The target is a plasmid stabilization protein from Hyphomicrobiales.

Target sequence: MAAVVYSKRARADMLDLWLWIAEKNGPPIADTVIDRIEQRISSLERHPQMGPKRPDIARGARILVIERWLVLYTCDSDDVRIVRVIDGASDLRDIGWEE

Starting binder sequence: DEEDDFFVAEVFEDIETAFDDPNAEEFVSRILSLFATALRRNFGISGNDSSVLQRLANVLRKAMERARSSGHSSRTALRRIYEIVKRLLYRFIR

All structures and binding effects here are model predictions, and experiments might show something different.

The first trial, Arg68Glu with Phe92Tyr, is predicted to preserve affinity. Binder position 68, in helix 3, has no lasting target contact before or after. In helix 4, Phe92 lies against the target's Met14, Leu15, Trp18 and Ile34. Tyrosine loses Ile34, keeps the others and hydrogen-bonds through its backbone to target Arg11, so a similar ring seems to fill much the same role. The starting binder remains the working design.

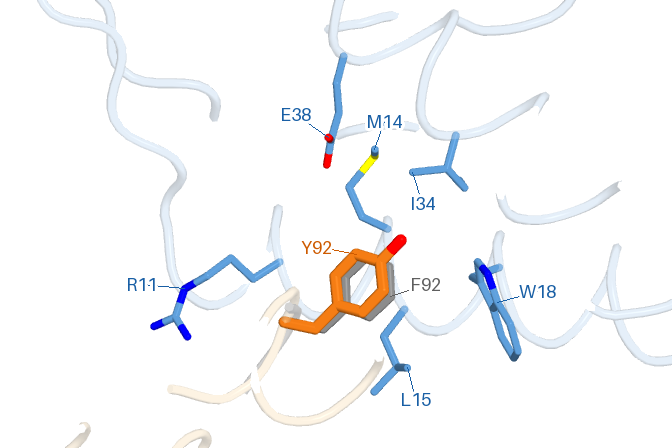
Phe92Tyr near target Met14, Leu15, Trp18 and Ile34, with the old side chain gray, the new one orange and target residues blue. Here and below, any dashes link polar atoms that lie close in one sampled model; some don't hold up in repeat predictions, and the text doesn't count them.

Asp4Thr with Phe92Glu brings a large predicted loss of affinity. Binder position 4, in helix 1, stays out of the interface, while Glu92 keeps none of the ring's contacts. The pose shifts, and the binder also loses its hold through Phe35 on target Leu15, Val52 on Leu19 and Arg91 on Asp31. A charge facing a greasy patch is the likelier cause, though the swaps are not separated. Neither is kept.

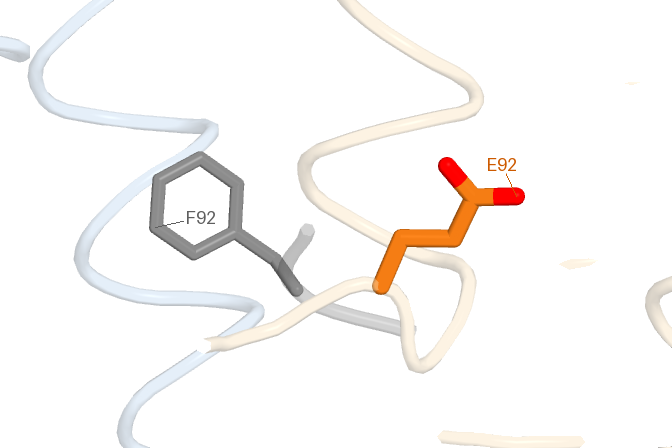
Phe92Glu, with the old binder laid onto the new pose and no target residue near enough to draw.

With Phe92Gln alone, the binder's modelled hold stays about the same. Of the ring's partners, glutamine retains only Leu15, but it donates a hydrogen bond to the backbone of target Arg11. Binder Leu56 and Ile84 now reach target Trp18, which may compensate, although other contacts lapse. The working design keeps Phe92.

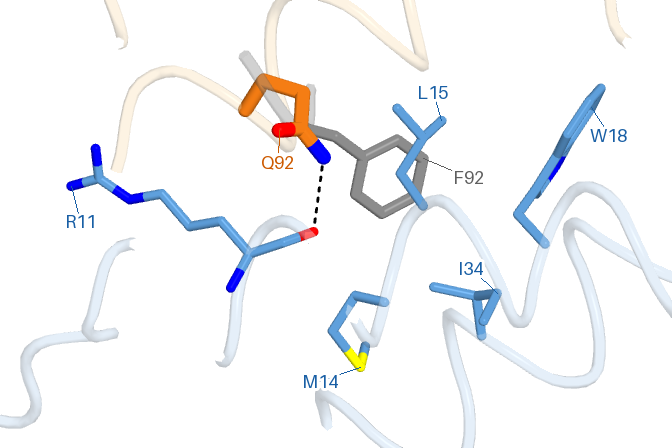
Phe92Gln beside target Arg11, Met14, Leu15, Trp18 and Ile34.

Given Phe92Gln with Arg94Gln, the model again expects essentially unaltered binding. Gln92 behaves as before. At the binder's C-terminus, Arg94 only grazes target Arg11, whereas Gln94 forms a backbone hydrogen bond to it. That bond yields no evident benefit, and the pair is set aside.

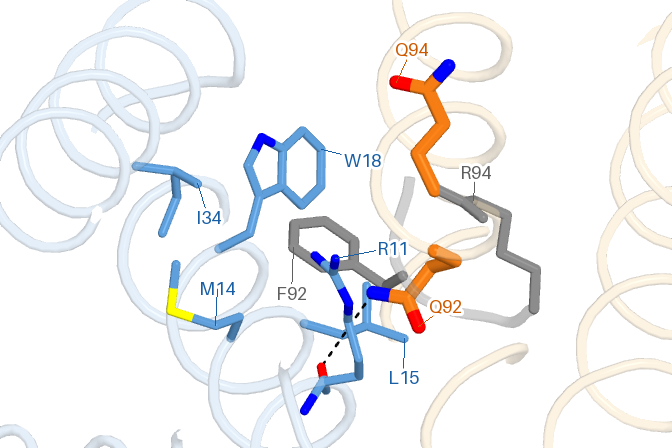
Phe92Gln and Arg94Gln with target Arg11, Met14, Leu15, Trp18 and Ile34.

Arg87Glu is predicted to be affinity-preserving. The charge reversal in helix 4 removes a salt bridge to target Asp31 and puts no steady contact in its place. Binder Arg91 also pairs with Asp31, which may make the lost bridge redundant. The working design is unchanged.

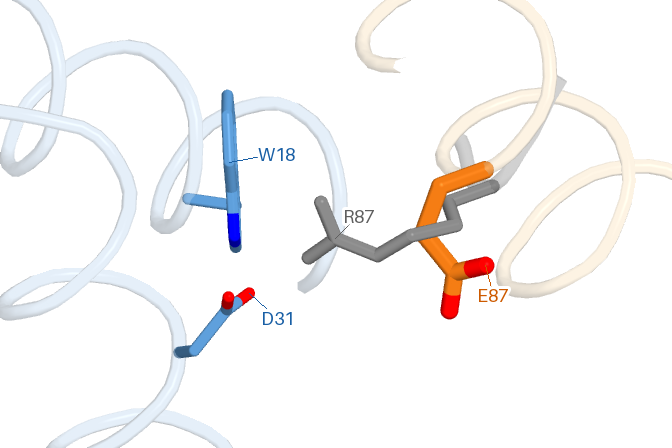
Arg87Glu near target Trp18 and Asp31.

Phe43Leu gives a predicted gain in affinity. Both side chains, in helix 2, rest against the target's Lys8, Arg11 and Ala12, so the differences lie elsewhere. Binder Val59 reaches target Pro27, Ile84 reaches Trp18, and Arg55 bonds to the backbone of Asp16, while binder Asn58 and Lys62 release Glu23. The smaller leucine may let the helices settle more comfortably. It enters the working design.

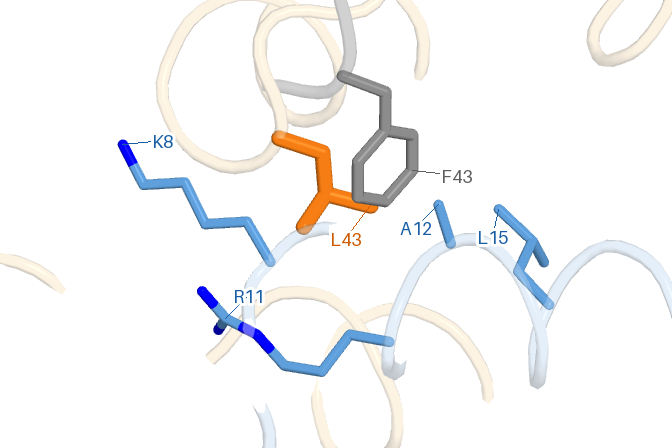
Phe43Leu against target Lys8, Arg11, Ala12 and Leu15.

Once Leu88Phe is present, the binder's hold is expected to loosen. Leu88, in helix 4, touches target Trp18, and the ring adds Leu15. However, binder Phe35 loses Leu15, and Leu43 loses target Lys8 and Ala12. The extra bulk appears to win its new contact by displacing helix 2, and the swap is dropped.

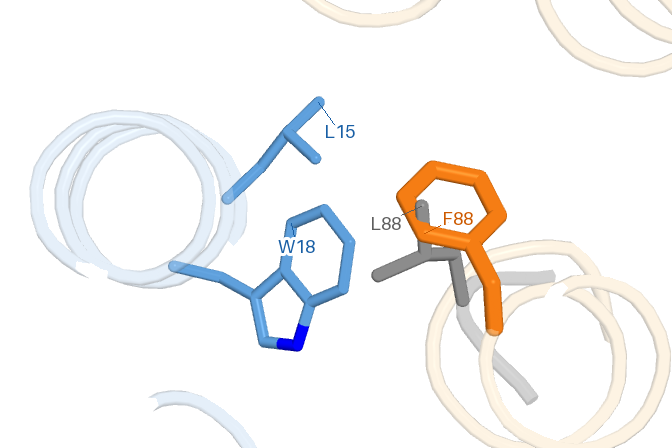
Leu88Phe beside target Leu15 and Trp18.

Given Val59Ile, the model expects little change in binding. Val59, in helix 3, meets the target's Trp18, Ala22, Glu23 and Pro27. Isoleucine extends this to Leu19, while binder Arg55 loses its bond to the backbone of target Asp16. The site seems to accept an extra methyl group without rewarding it, so valine stays.

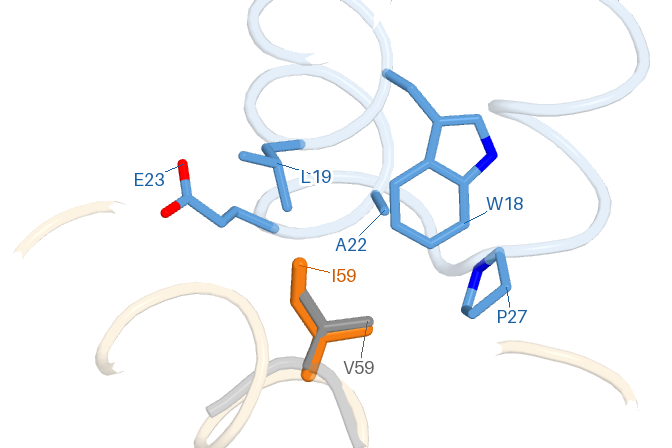
Val59Ile among target Trp18, Leu19, Ala22, Glu23 and Pro27.

Arg55Lys with Arg94Asn is predicted to enhance affinity. In helix 3, Arg55 forms salt bridges to target Asp16 and Glu23. Lysine keeps the Asp16 bridge and lies along Leu19, Trp20 and Glu23, the tryptophan being a new partner. Binder Asn58 and Lys62 regain their hydrogen bonds to Glu23, while some contacts with target Trp18 and Pro27 go. Asn94 merely brushes target Arg11, to which Arg94 has a backbone bond in the working design. Neither swap can be credited separately, and both are carried forward.

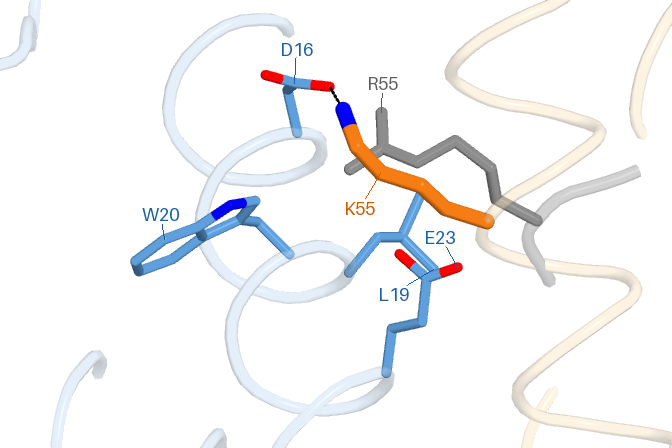
Arg55Lys with target Asp16, Leu19, Trp20 and Glu23.

Leu43Glu with Leu88Trp causes a large predicted loss of affinity. The binder's leucines cover target Arg11 and Ala12 from position 43, and Leu15 and Trp18 from position 88. The variant cannot be placed reliably, so its contacts are unknown. Burying a charge at 43 or crowding position 88 could each be responsible, the latter in keeping with Leu88Phe. Both leucines stay.

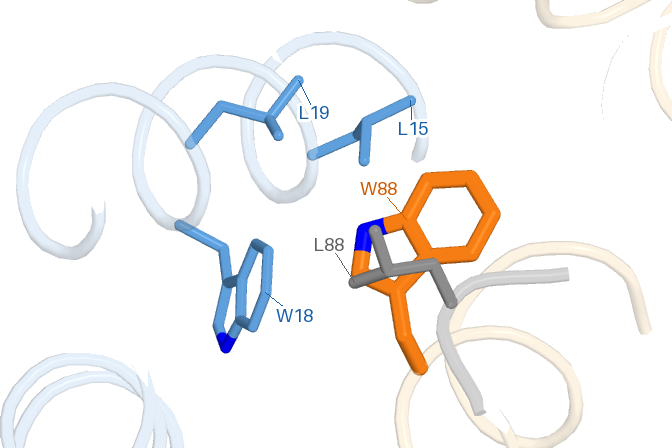
Leu88Trp near target Leu15, Trp18 and Leu19.

With Lys62Gln in place, the modelled grip holds steady. Lys62, in helix 3, donates a hydrogen bond to the backbone of target Glu23, and the glutamine amide does likewise, though binder Lys55 slips off Glu23. A positive charge seems unnecessary here. The swap is not adopted.

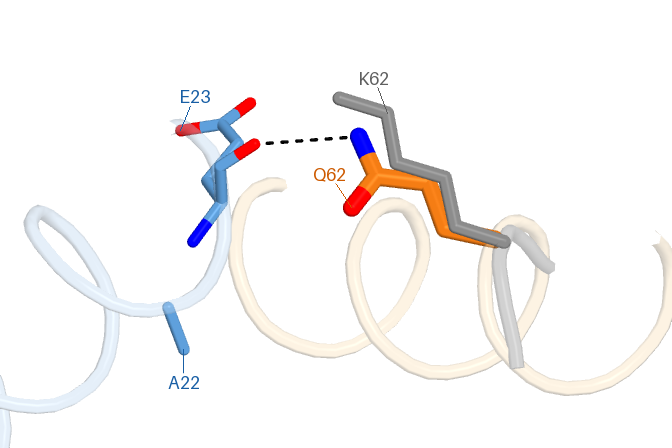
Lys62Gln near target Ala22 and Glu23.

Given Lys55Pro, the model expects diminished binding. Proline still touches target Leu19 but gives up the Asp16 salt bridge and the contacts with Trp20 and Glu23. It has neither the reach nor the charge of lysine, and it may also strain helix 3. The working design retains Lys55.

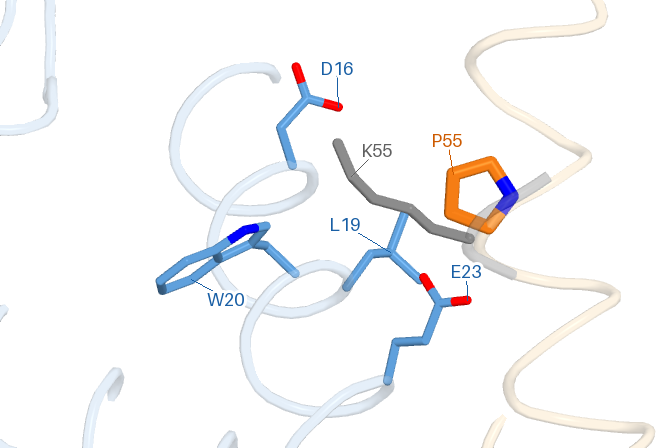
Lys55Pro facing target Asp16, Leu19, Trp20 and Glu23.

Thr17Gly with Asn58Arg is predicted to leave affinity much as it is. Binder position 17, in helix 1, makes no steady target contact either way. In helix 3, Arg58 replaces the asparagine's hydrogen bond to target Glu23 with a salt bridge, and binder Lys55 loses touch with that glutamate. An exposed ion pair may be worth little more than the bond it replaces. Neither swap is carried forward.

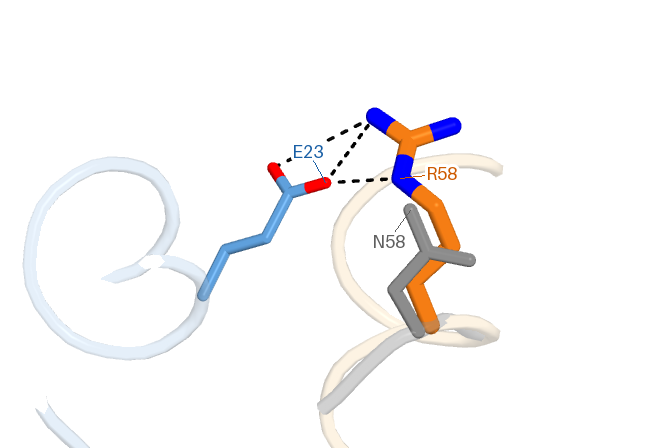
Asn58Arg beside target Glu23.

Phe92Gln, now tried on the updated working design, brings a large predicted loss of affinity. Glutamine again keeps only Leu15 of the ring's partners, but this time makes no bond to the backbone of target Arg11. Binder Lys55 also loses target Asp16 and Trp20, and new contacts from binder Leu39 and Val59 evidently do not compensate. The earlier tolerance for glutamine thus seems to depend on the rest of the binder. Phe92 stays.

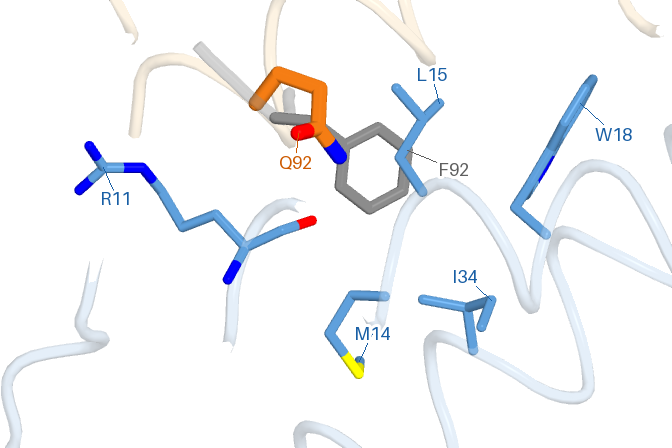
Phe92Gln with target Arg11, Met14, Leu15, Trp18 and Ile34.

If Lys62Ile is present, the binder's hold is expected to stay about level. Isoleucine cannot donate the hydrogen bond to the backbone of target Glu23 and only skims that residue, which binder Lys55 also leaves. Together with Lys62Gln, this suggests that neither the charge nor the bond matters much. The working design stands.

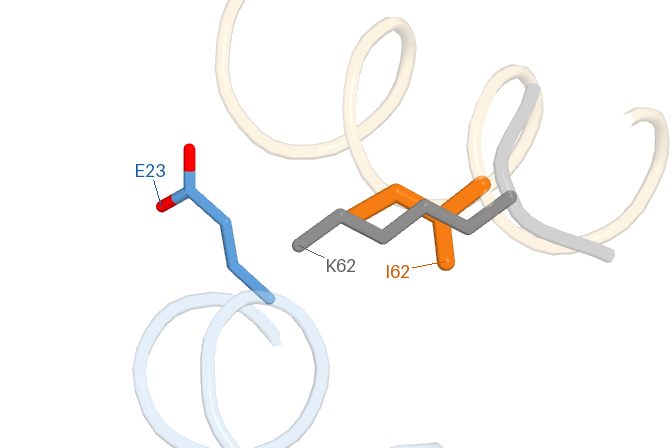
Lys62Ile next to target Glu23.

Given Lys55Asn with Arg91His, the model expects greatly diminished binding. Asn55, like proline, keeps only target Leu19. In helix 4, Arg91 forms salt bridges to the target's Asp31, Asp35 and Glu38 and leans on Ile34, whereas the shorter, mostly neutral histidine manages only a hydrogen bond to Glu38. Binder Ile93 also loses its backbone bond to target Arg11. Both swaps remove charge pairing, so their shares of the loss are unclear. Neither is kept.

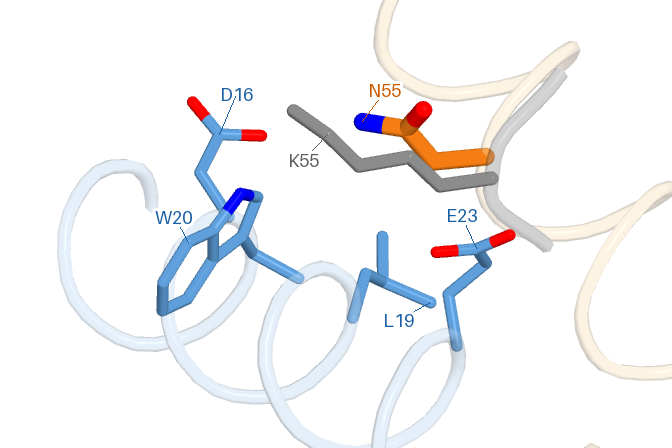
Lys55Asn near target Asp16, Leu19, Trp20 and Glu23.

Leu43Phe with Phe92Asn is predicted to lower affinity sharply. The restored Phe43 touches target Arg11 but not Ala12. Asn92 leaves the hydrophobic patch and only grazes the target's Val4, Val5, Tyr6 and Arg11. The pair undoes an earlier gain and removes a well-seated ring, so both swaps plausibly contribute. It is discarded.

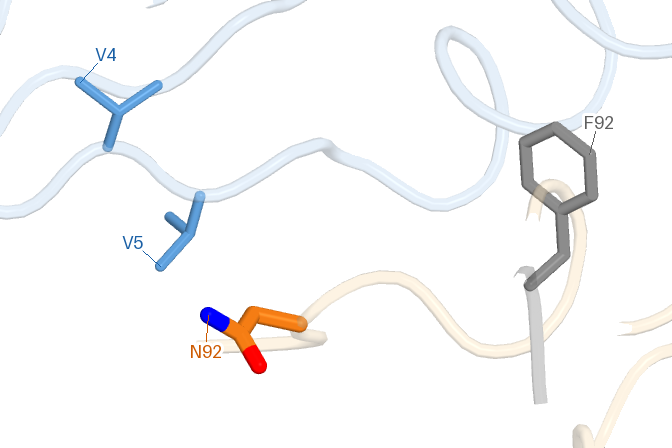
Phe92Asn near target Val4 and Val5, with the old binder laid onto the new pose.

The best design overall carries Phe43Leu, Arg55Lys and Arg94Asn. It is predicted to bind better than the starting binder, with a confidently modelled interface.

Final binder sequence: DEEDDFFVAEVFEDIETAFDDPNAEEFVSRILSLFATALRRNLGISGNDSSVLQKLANVLRKAMERARSSGHSSRTALRRIYEIVKRLLYRFIN

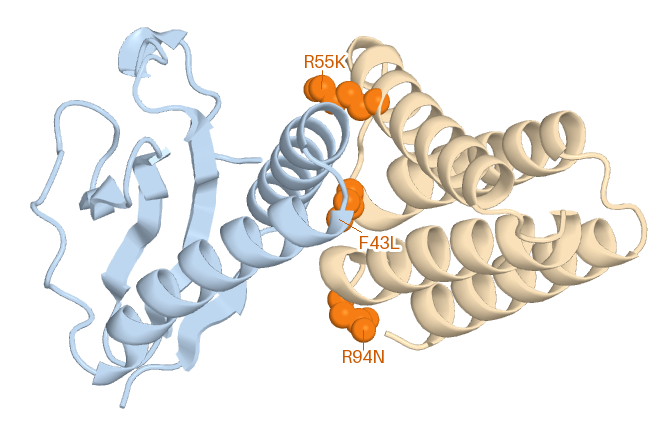
The final complex, with the target pale blue, the binder pale orange and side chains that differ from the start as orange spheres.

On this target, the predictions favor a close-fitting hydrophobic surface flanked by positive charges. Binder Phe35, Val52, Leu56, Val59, Leu88 and Phe92 cover the helical face around the target's Leu15, Trp18, Leu19 and Ala22. Position 92 is safest with an aromatic ring, since glutamine is tolerated only in the starting background and the variants carrying glutamate or asparagine fare far worse. Leucine is preferred to phenylalanine at both 43 and 88, while 59 accepts valine or isoleucine.

Among the binder's polar positions, the predictions favor a long, positive side chain at 55, able to lie across target Leu19 and reach Asp16. They also support keeping Arg91 against the target's Asp31, Asp35 and Glu38, although it is never changed alone. Binder positions 58, 62 and 87 appear more forgiving. The changes to avoid are added bulk at 88, short neutral residues at 55, and charged or small polar groups in place of the hydrophobic side chains at 43 and 92.